# Mutating a helical minibinder against FabZ

The starting design is a 63-residue minibinder that lays its second and third helices across strands and neighboring loops of bacterial 3-hydroxyacyl-[acyl-carrier-protein] dehydratase FabZ.

Target: MVKIEEILECLPHRYPMLLVDRILEMDEVNMKCRGLKNVTINEPFFQGHYPGHPIMPGVLIIESMAQVGAALLLKSPTMSGRIPLIGAIDNVKFKRPVVPGDQLITDCEILWVRAGIGKMRSAATVDGDLAASMEMTFKLLDKGR

Starting binder: NEMDEMFDELFKRAKTPEARERVREYHQVFKDLMAEAKAKGDEDEAMKQFHQMYILIEWDVNN

Modelled complex:
């Protein structure tokens, strides 16, 4: 279990763009992890998306899923301190809305990472039902770039 | 072939020894991925990944 204090140490993201509360499981041998985002009525994006009808923006679901993968990558001493950039996002599917009260569970797999570039695949569920899935290429920049 | 040409061009444009080393590292990553993909019949997917990453790689080398 990786709790918020460790997440704040390894991820550069902060309020209102930090979208992971815990890492529930981390398998550094198989490069897989599971993260949790508690989606509350107090999230700042619900003010505008949509007034009177709160639905988590799909792009922020994708961002949350990417941050789960980034937590696994940036826990490594060789990658720590780097800034993750999104390259391309592919095969994106949204299967149900994510709303206040939901717990967004993301399973992420790093398919490969070499020389600070790589590819990940992830799927996010709510109550065991698929909410979103995607593949993403990424680049880790040196801090201060 | 196209990939190799694009990396060769990027290497020529790289302005520092560190940037040239990064280009060589990236070039080798994609050579390895293409070899792995060829063994599985997935060359089109590997070339897609190369094109998806090339813009970000070019940006990294130039900055």
């Amino acid at each position: 279990m990786v709790k918020i204090e460790e997440i704040l140490e390894c991820l550069p993201h902060r309020y209102p763009m930090l979208l992971v509360d815990r890492i529930l499981e981390m398998d550094e041998v198989n490069m897989k992890c599971r993260g949790l985002k508690n989606v509350t009525i107090n999230e700042p994006f619900f003010q505008g998306h949509y007034p009177g009808h709160p639905i988590m923006p799909g792009v922020l679901i994708i961002e949350s899923m990417a941050q789960v993968g980034a937590a696994l990558l940036l826990k490594s001493p060789t990658m720590s301190g780097r800034i993750p950039l999104i390259g391309a996002i592919d095969n994106v599917k949204f299967k149900r809305p994510v709303v206040p009260g939901d717990q967004l569970i993301t399973d992420c797999e790093i398919l490969w990472v070499r020389a600070g570039i790589g590819k990940m695949r992830s799927a996010a569920t709510v109550d065991g039902d698929l909410a979103a899935s995607m593949e993403m290429t990424f680049k880790l920049l040196d801090k201060g770039r | 072939n196209e990939m190799d040409e694009m990396f060769d061009e990027l290497f020529k444009r790289a302005k520092t020894p560190e940037a040239r080393e990064r280009v060589r590292e990236y070039h080798q990553v994609f050579k390895d991925l293409m070899a792995e993909a060829k063994a599985k019949g997935d060359e089109d997917e590997a070339m897609k990944q190369f094109h998806q990453m090339y813009i970000l790689i070019e940006w990294d080398v130039n900055n």

Every structure and binding outcome here is computed rather than measured.

On binder helix 2, Tyr26 and Phe30 rest against target Ile117, and Leu33 against target Trp112. Helix 3 adds nonpolar contacts through Met53, Leu56 and Trp59, while its Glu45, Lys48 and Asp60 form salt bridges with target Lys119, Asp90 and Arg145, respectively.

Each round makes one mutation in the baseline, the best binder so far. Only predicted improvements are carried forward.

## Round 1: Asp60Ile

Q: Asp60, on helix 3, touches target Lys139 and holds target Arg145 through a salt bridge and a backbone hydrogen bond. Does Asp60Ile improve binding?

A: No, the prediction is a regression. The variant cannot be placed reliably on the target, plausibly because isoleucine offers no charge to these basic neighbors.

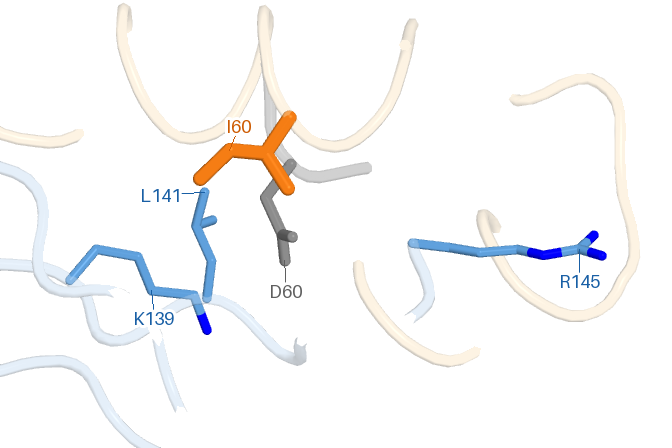
Asp60Ile, with the old side chain in gray, the new one in orange, and target Lys139, Leu141 and Arg145 in blue. These views use one predicted model apiece and draw its polar contacts as dashes; a bond that most other predictions lack is treated as absent in the text.

## Round 2: Ile55Gly

Q: Ile55, on helix 3, makes no lasting contact with the target. Should Ile55Gly be avoided?

A: No, it greatly boosts predicted binding and joins the baseline. Gly55 also stays clear of the target, but binder Phe30 now reaches target Trp112, and binder Met53 reaches target Lys139. Glycine usually destabilizes helices, yet removing bulk here may let them settle more closely onto FabZ.

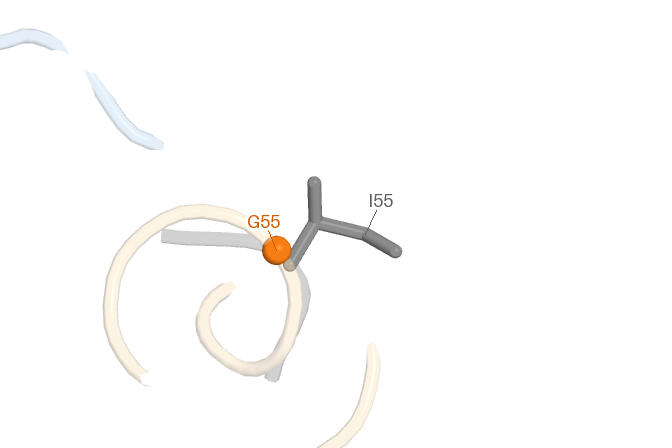
Ile55Gly, with no target residue near enough to draw.

## Round 3: Asp32Tyr

Q: Asp32, on helix 2, only grazes target Arg114. What happens to binding if we go with Asp32Tyr?

A: Predicted binding gets weaker. The tyrosine lies against Arg114, while binder Phe30 loses target Trp112. The added packing may not repay the loss of a negative charge near arginine.

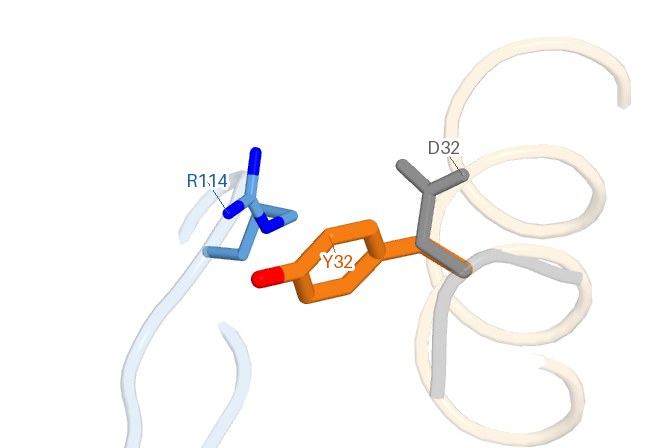
Asp32Tyr beside target Arg114.

## Round 4: Glu45Gln

Q: Glu45, on helix 3, forms a salt bridge with target Lys119 but lies near the like charge of target Glu135. Could Glu45Gln weaken the interaction?

A: Yes, it is predicted to weaken it. Gln45 merely brushes Lys119, although binder Gln49 gains packing against target Trp112. The salt bridge seems worth more than relief from repulsion.

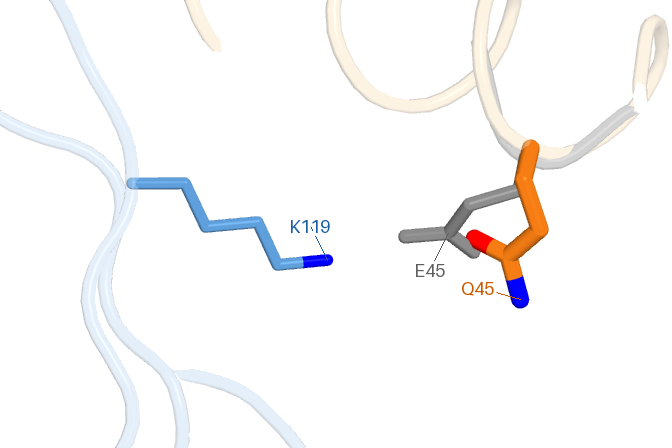
Glu45Gln beside target Lys119.

## Round 5: Leu56Lys

Q: Leu56, on helix 3, nestles against target Leu85 and Lys139. Does Leu56Lys represent an improvement in binding?

A: No, a large regression is predicted, and no dependable bound arrangement emerges. Lysine probably spoils a nonpolar contact while bringing a positive charge next to Lys139.

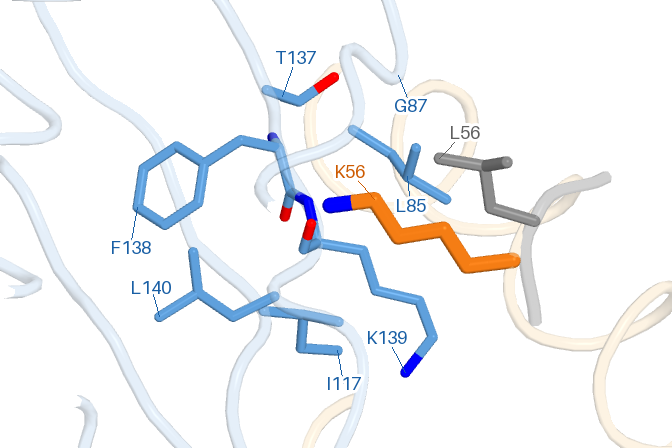
Leu56Lys laid onto the earlier design's pose, among target residues including Leu85, Ile117 and Lys139.

## Round 6: Arg22Asp

Q: Arg22, on helix 2, sits near another positive residue, target Arg145. Should Arg22Asp be avoided?

A: Not necessarily; it is predicted to be neutral, so Arg22 stays. Asp22 finds no steady partner, though binder Tyr26 picks up target Ala115 and binder Glu45 is no longer near target Glu135. The repulsion at position 22 probably costs little.

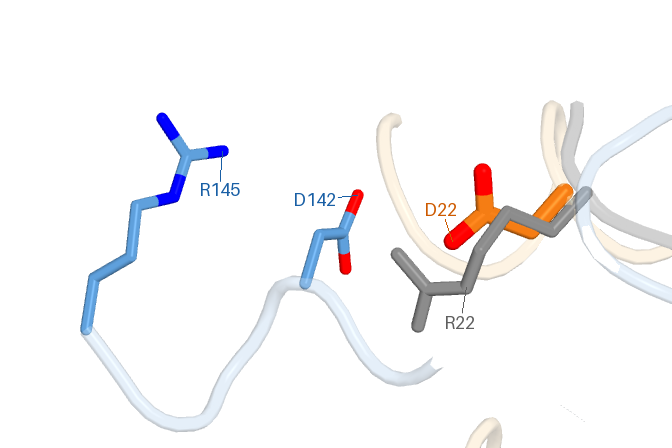
Arg22Asp with target Asp142 and Arg145.

## Round 7: Gly55Pro

Q: Gly55, on helix 3, has no regular partner on the target. What happens to binding with Gly55Pro?

A: Modelled binding gets much weaker. Proline also stays off the target. Binder Gln52 gains a hydrogen bond to target Asp90, but binder Val29 and Phe30, both against target Trp112 in the baseline, lose that contact. Lacking a backbone amide hydrogen, proline likely distorts the helix.

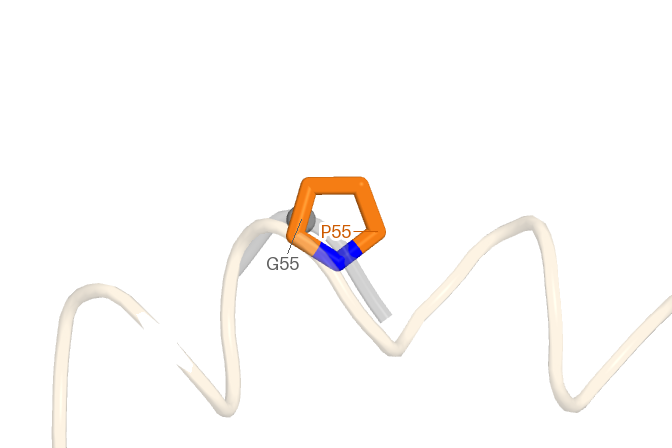
Gly55Pro, with no target residue within drawing range.

## Round 8: Asp32Met

Q: Asp32 sits on helix 2, just within reach of target Arg114. Could Asp32Met weaken the interaction?

A: Yes, weaker binding is expected. Like tyrosine, methionine leans on Arg114 while binder Phe30 parts from target Trp112. Two different uncharged replacements behave alike, suggesting that a small acid suits this spot.

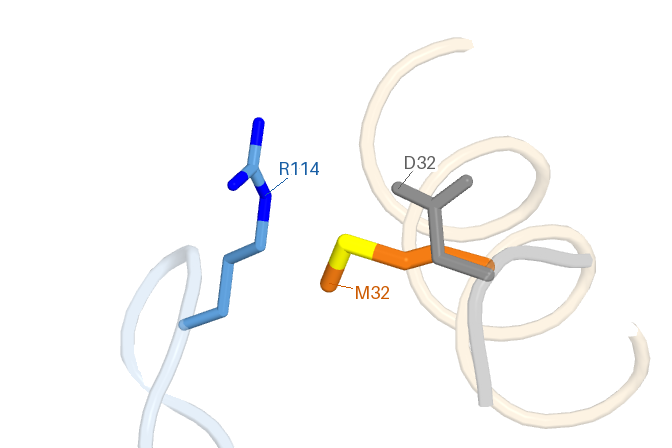
Asp32Met next to target Arg114.

## Round 9: Glu45Tyr

Q: Glu45, on helix 3, pairs with target Lys119 close to target Glu135. Is Glu45Tyr an improvement?

A: No, it is a large predicted regression. Tyrosine hydrogen-bonds to Lys119, and binder Leu56 gains target Gly87, but binder Met53 and Leu56 both lose target Lys139. The charge is gone, as with glutamine, and the ring may also displace the helix.

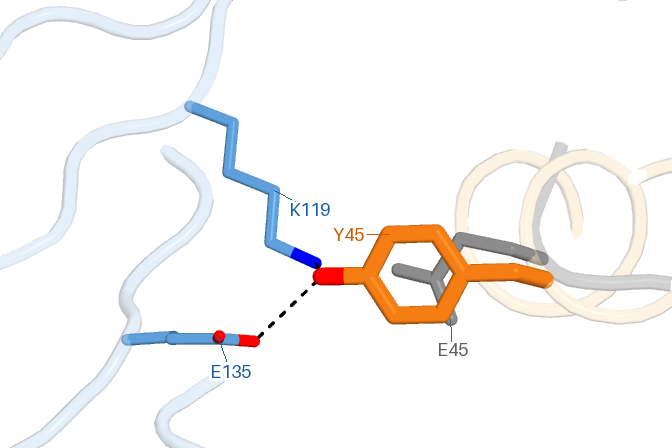
Glu45Tyr with target Lys119 and Glu135.

## Round 10: Leu33Phe

Q: Leu33, on helix 2, rests on target Trp112. Should Leu33Phe be avoided?

A: Yes, predicted binding drops sharply. Phenylalanine still meets Trp112, but binder Val29 and Phe30 lose it, and binder Glu25 leaves target Ala115. New helix 3 contacts with target Asp90 and Gly87 do not compensate. The rigid ring probably props helix 2 away.

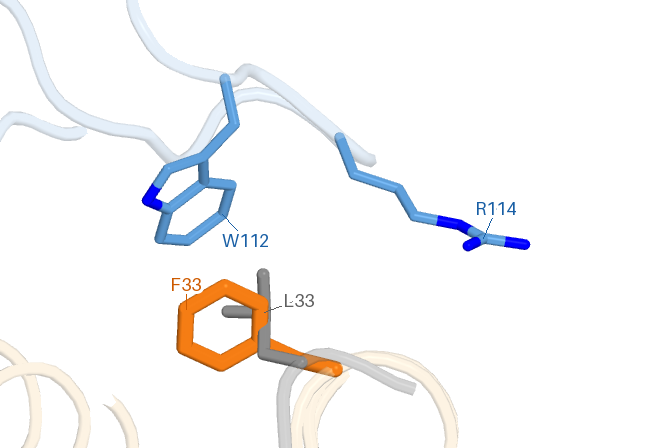
Leu33Phe with target Trp112 and Arg114.

## Round 11: Gln52Tyr

Q: Gln52, on helix 3, lies over target strand residues Ala88 and Thr137. What happens if we go with Gln52Tyr?

A: Computed binding gets far weaker. Tyrosine keeps Ala88 and both touches and hydrogen-bonds to target Asp90. However, target Trp112 loses its packing with binder Val29 and Phe30 and its hydrogen bond with binder Gln49. The extra bulk may tilt the binder.

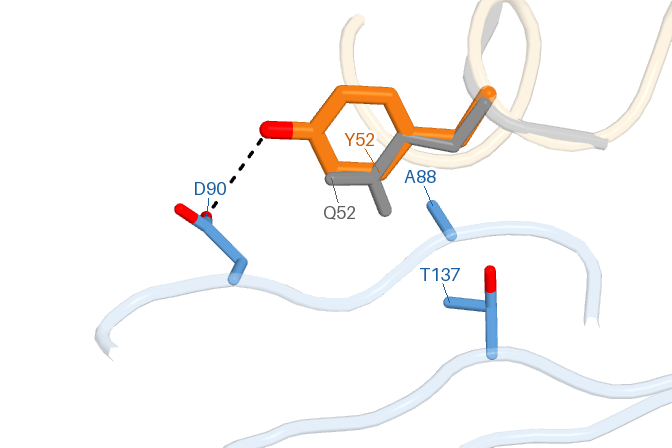
Gln52Tyr with target Ala88, Asp90 and Thr137.

## Round 12: Gln52Ser

Q: The same Gln52 covers target Ala88 and Thr137. Could Gln52Ser weaken the interaction?

A: Yes, it is predicted to weaken it greatly. Serine only skims target Gly87, Ala88 and Thr137. Binder Trp59 gains target Leu85, but binder Val29 and Phe30 again lose target Trp112. Glutamine appears to fit a space that serine underfills and tyrosine crowds.

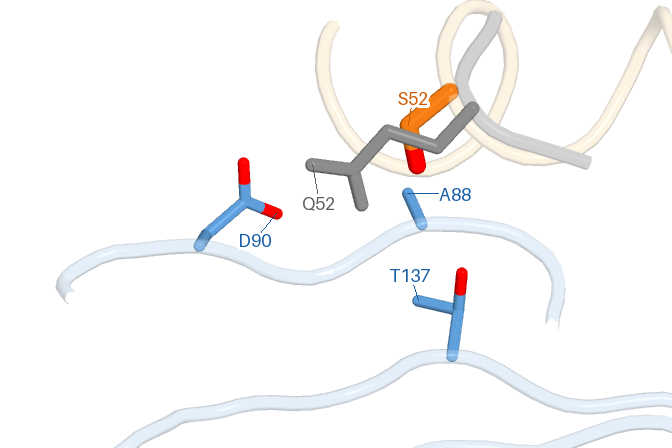
Gln52Ser with target Ala88, Asp90 and Thr137.

## Round 13: Leu33Lys

Q: Leu33 gives helix 2 a nonpolar contact with target Trp112. Does Leu33Lys improve binding?

A: No, the predicted regression is large. Lysine still touches Trp112, as binder Phe50 and Met53 now do, but binder Phe30 loses target Trp112 and Ile117, and binder Glu25 loses target Ala115. A positive charge near target Arg114 may push helix 2 out of place.

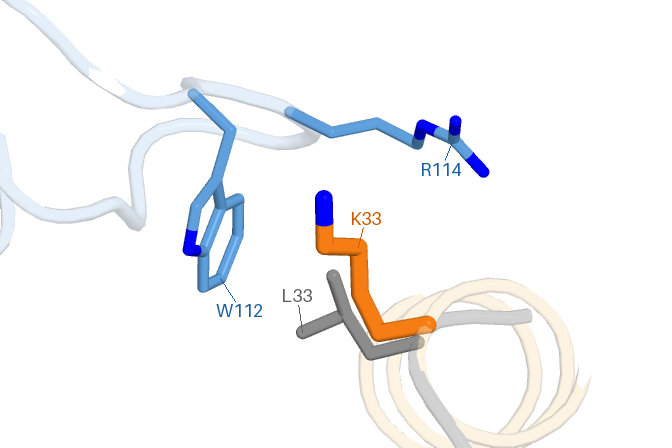
Leu33Lys beside target Trp112 and Arg114.

## Round 14: Glu36Asp

Q: Glu36, on helix 2, forms a salt bridge with target Arg114. Should Glu36Asp be avoided?

A: Not necessarily; predicted binding is about the same, and Glu36 stays. The shorter acid loses steady contact with the target, suggesting that this bridge contributes little.

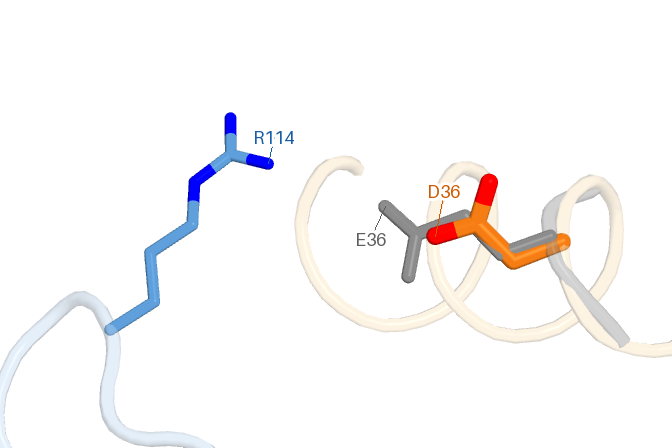
Glu36Asp with target Arg114.

## Round 15: Tyr26Arg

Q: Tyr26, on helix 2, presses against target Ile117 and hydrogen-bonds to target Lys139. What happens to binding with Tyr26Arg?

A: It is predicted to get much weaker, and the binder's placement becomes uncertain. Arginine likely covers Ile117 less well than a ring does and repels Lys139.

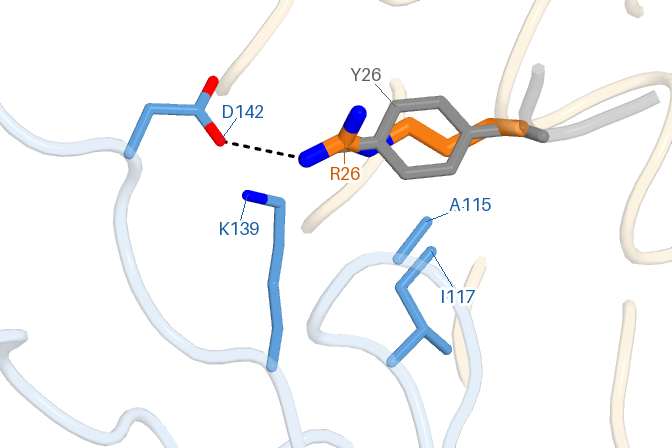
Tyr26Arg with target Ala115, Ile117, Lys139 and Asp142.

## Round 16: Met53Leu

Q: Met53, on helix 3, contacts target Ile117, Thr137, Phe138 and Lys139. Could Met53Leu weaken the interaction?

A: Unlikely; it is predicted to strengthen it, and it joins the baseline. Leucine keeps Thr137 and Phe138 and trades the others for target Trp112, which binder Phe30 releases. Binder Tyr26 gains target Ala115, and binder Asp60 nears the like charge of target Asp142. Compact, branched leucine may fit these strands better than flexible methionine.

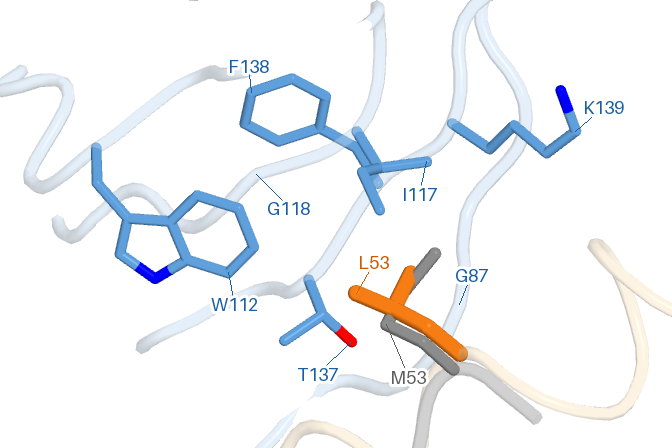
Met53Leu among target residues including Trp112, Ile117, Thr137 and Phe138.

## Round 17: Ile57Tyr

Q: Ile57, on helix 3, lightly brushes target Ile117 and Lys139. Does Ile57Tyr represent an improvement?

A: No, a large regression is predicted. Tyrosine presses on both residues, and binder Tyr26, Val29 and Gln49 gain contacts. Yet binder Val29 and Leu53 lose target Trp112, and Tyr26 loses target Ala115. The ring seems to rearrange an already well-filled interface.

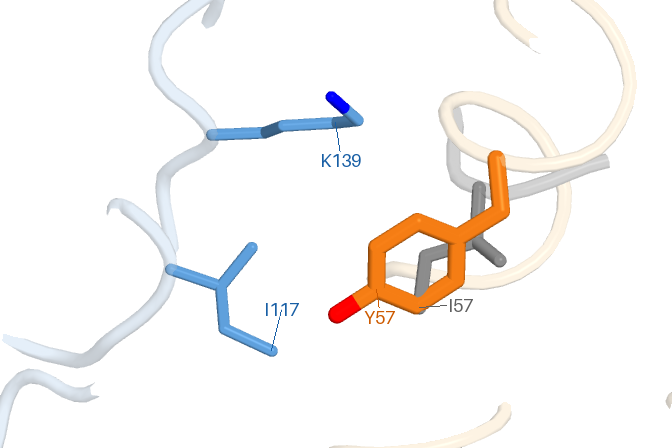
Ile57Tyr with target Ile117 and Lys139.

## Round 18: Asn62Leu

Q: Asn62, at the end of helix 3, has no persistent target contact. Should Asn62Leu be avoided?

A: Not necessarily; the prediction is neutral, so Asn62 stays. Leucine finds no partner either, though binder Asp60 is no longer close to target Asp142. This position probably lies too far out to matter much.

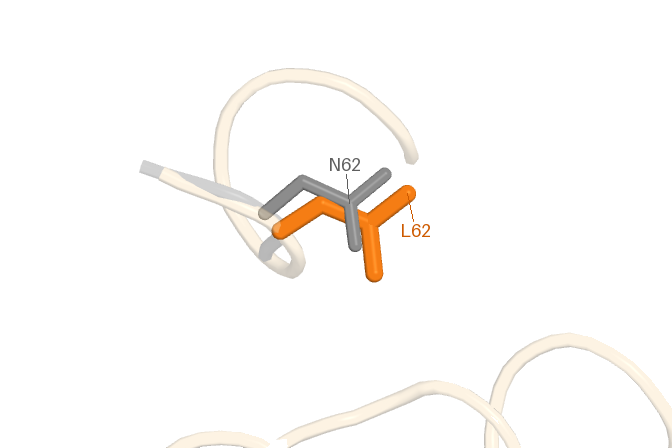
Asn62Leu, with no target residue close enough to show.

## Round 19: Leu33Met

Q: Leu33, on helix 2, still sits against target Trp112. What happens to binding if we go with Leu33Met?

A: Nothing really; predicted binding is roughly unchanged, and Leu33 stays. Methionine keeps the Trp112 contact without disturbing others, probably because it is more pliable than phenylalanine and lacks lysine's charge.

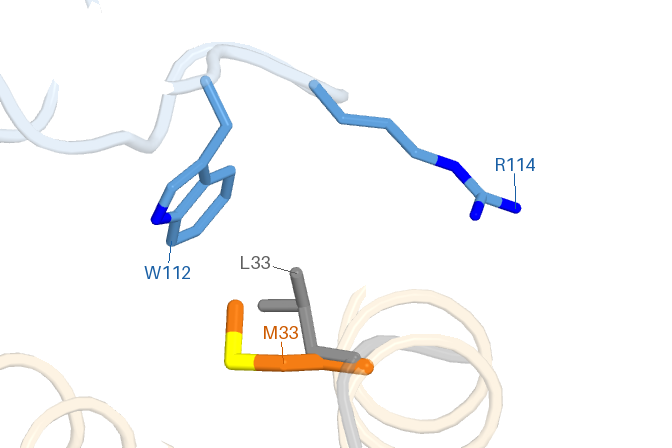
Leu33Met next to target Trp112 and Arg114.

## The resulting design

The best design carries Ile55Gly and Met53Leu. Its interface is confidently modelled, and its predicted binding is far better than that of the starting design.

Final binder: NEMDEMFDELFKRAKTPEARERVREYHQVFKDLMAEAKAKGDEDEAMKQFHQLYGLIEWDVNN

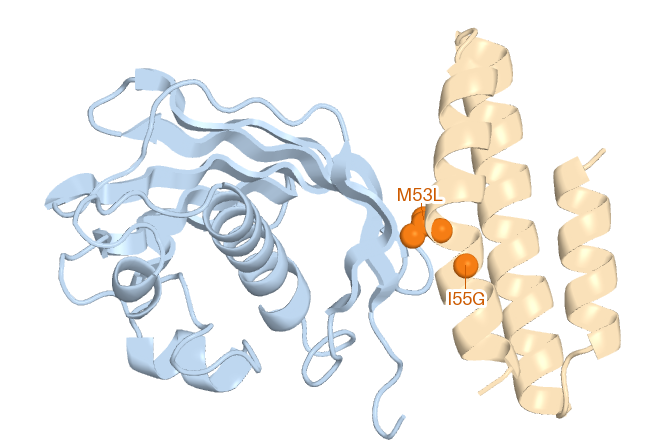
The final complex, with the target in pale blue, the binder in pale orange and the side chains that differ from the start as orange spheres.

## What FabZ wants from a binder

The predictions favor a closely fitted, mostly nonpolar face over target Trp112, Ile117, Leu85 and the strand from Thr137 to Lys139. On the binder, that means leucine or methionine at 33, leucine at 53 and 56, and tyrosine at 26 for both packing and a hydrogen bond. Mid-sized glutamine suits 52. Glycine is favored at 55, apparently through an indirect effect on how the helices sit.

Around this core, the predictions favor acids at binder positions 45 and 60, facing target Lys119 and the Lys139 and Arg145 pair, and aspartate at 32 near target Arg114. Binder positions 22, 36 and 62 each tolerate the one replacement tried.

They disfavor positive charges at binder positions 26, 33 and 56, proline at 55, and aromatic rings at 32, 33, 45, 52 and 57. A bulkier side chain often gains a local contact while the binder loses others, especially around target Trp112, so the modelled fit of both helices is a better guide than any single new contact.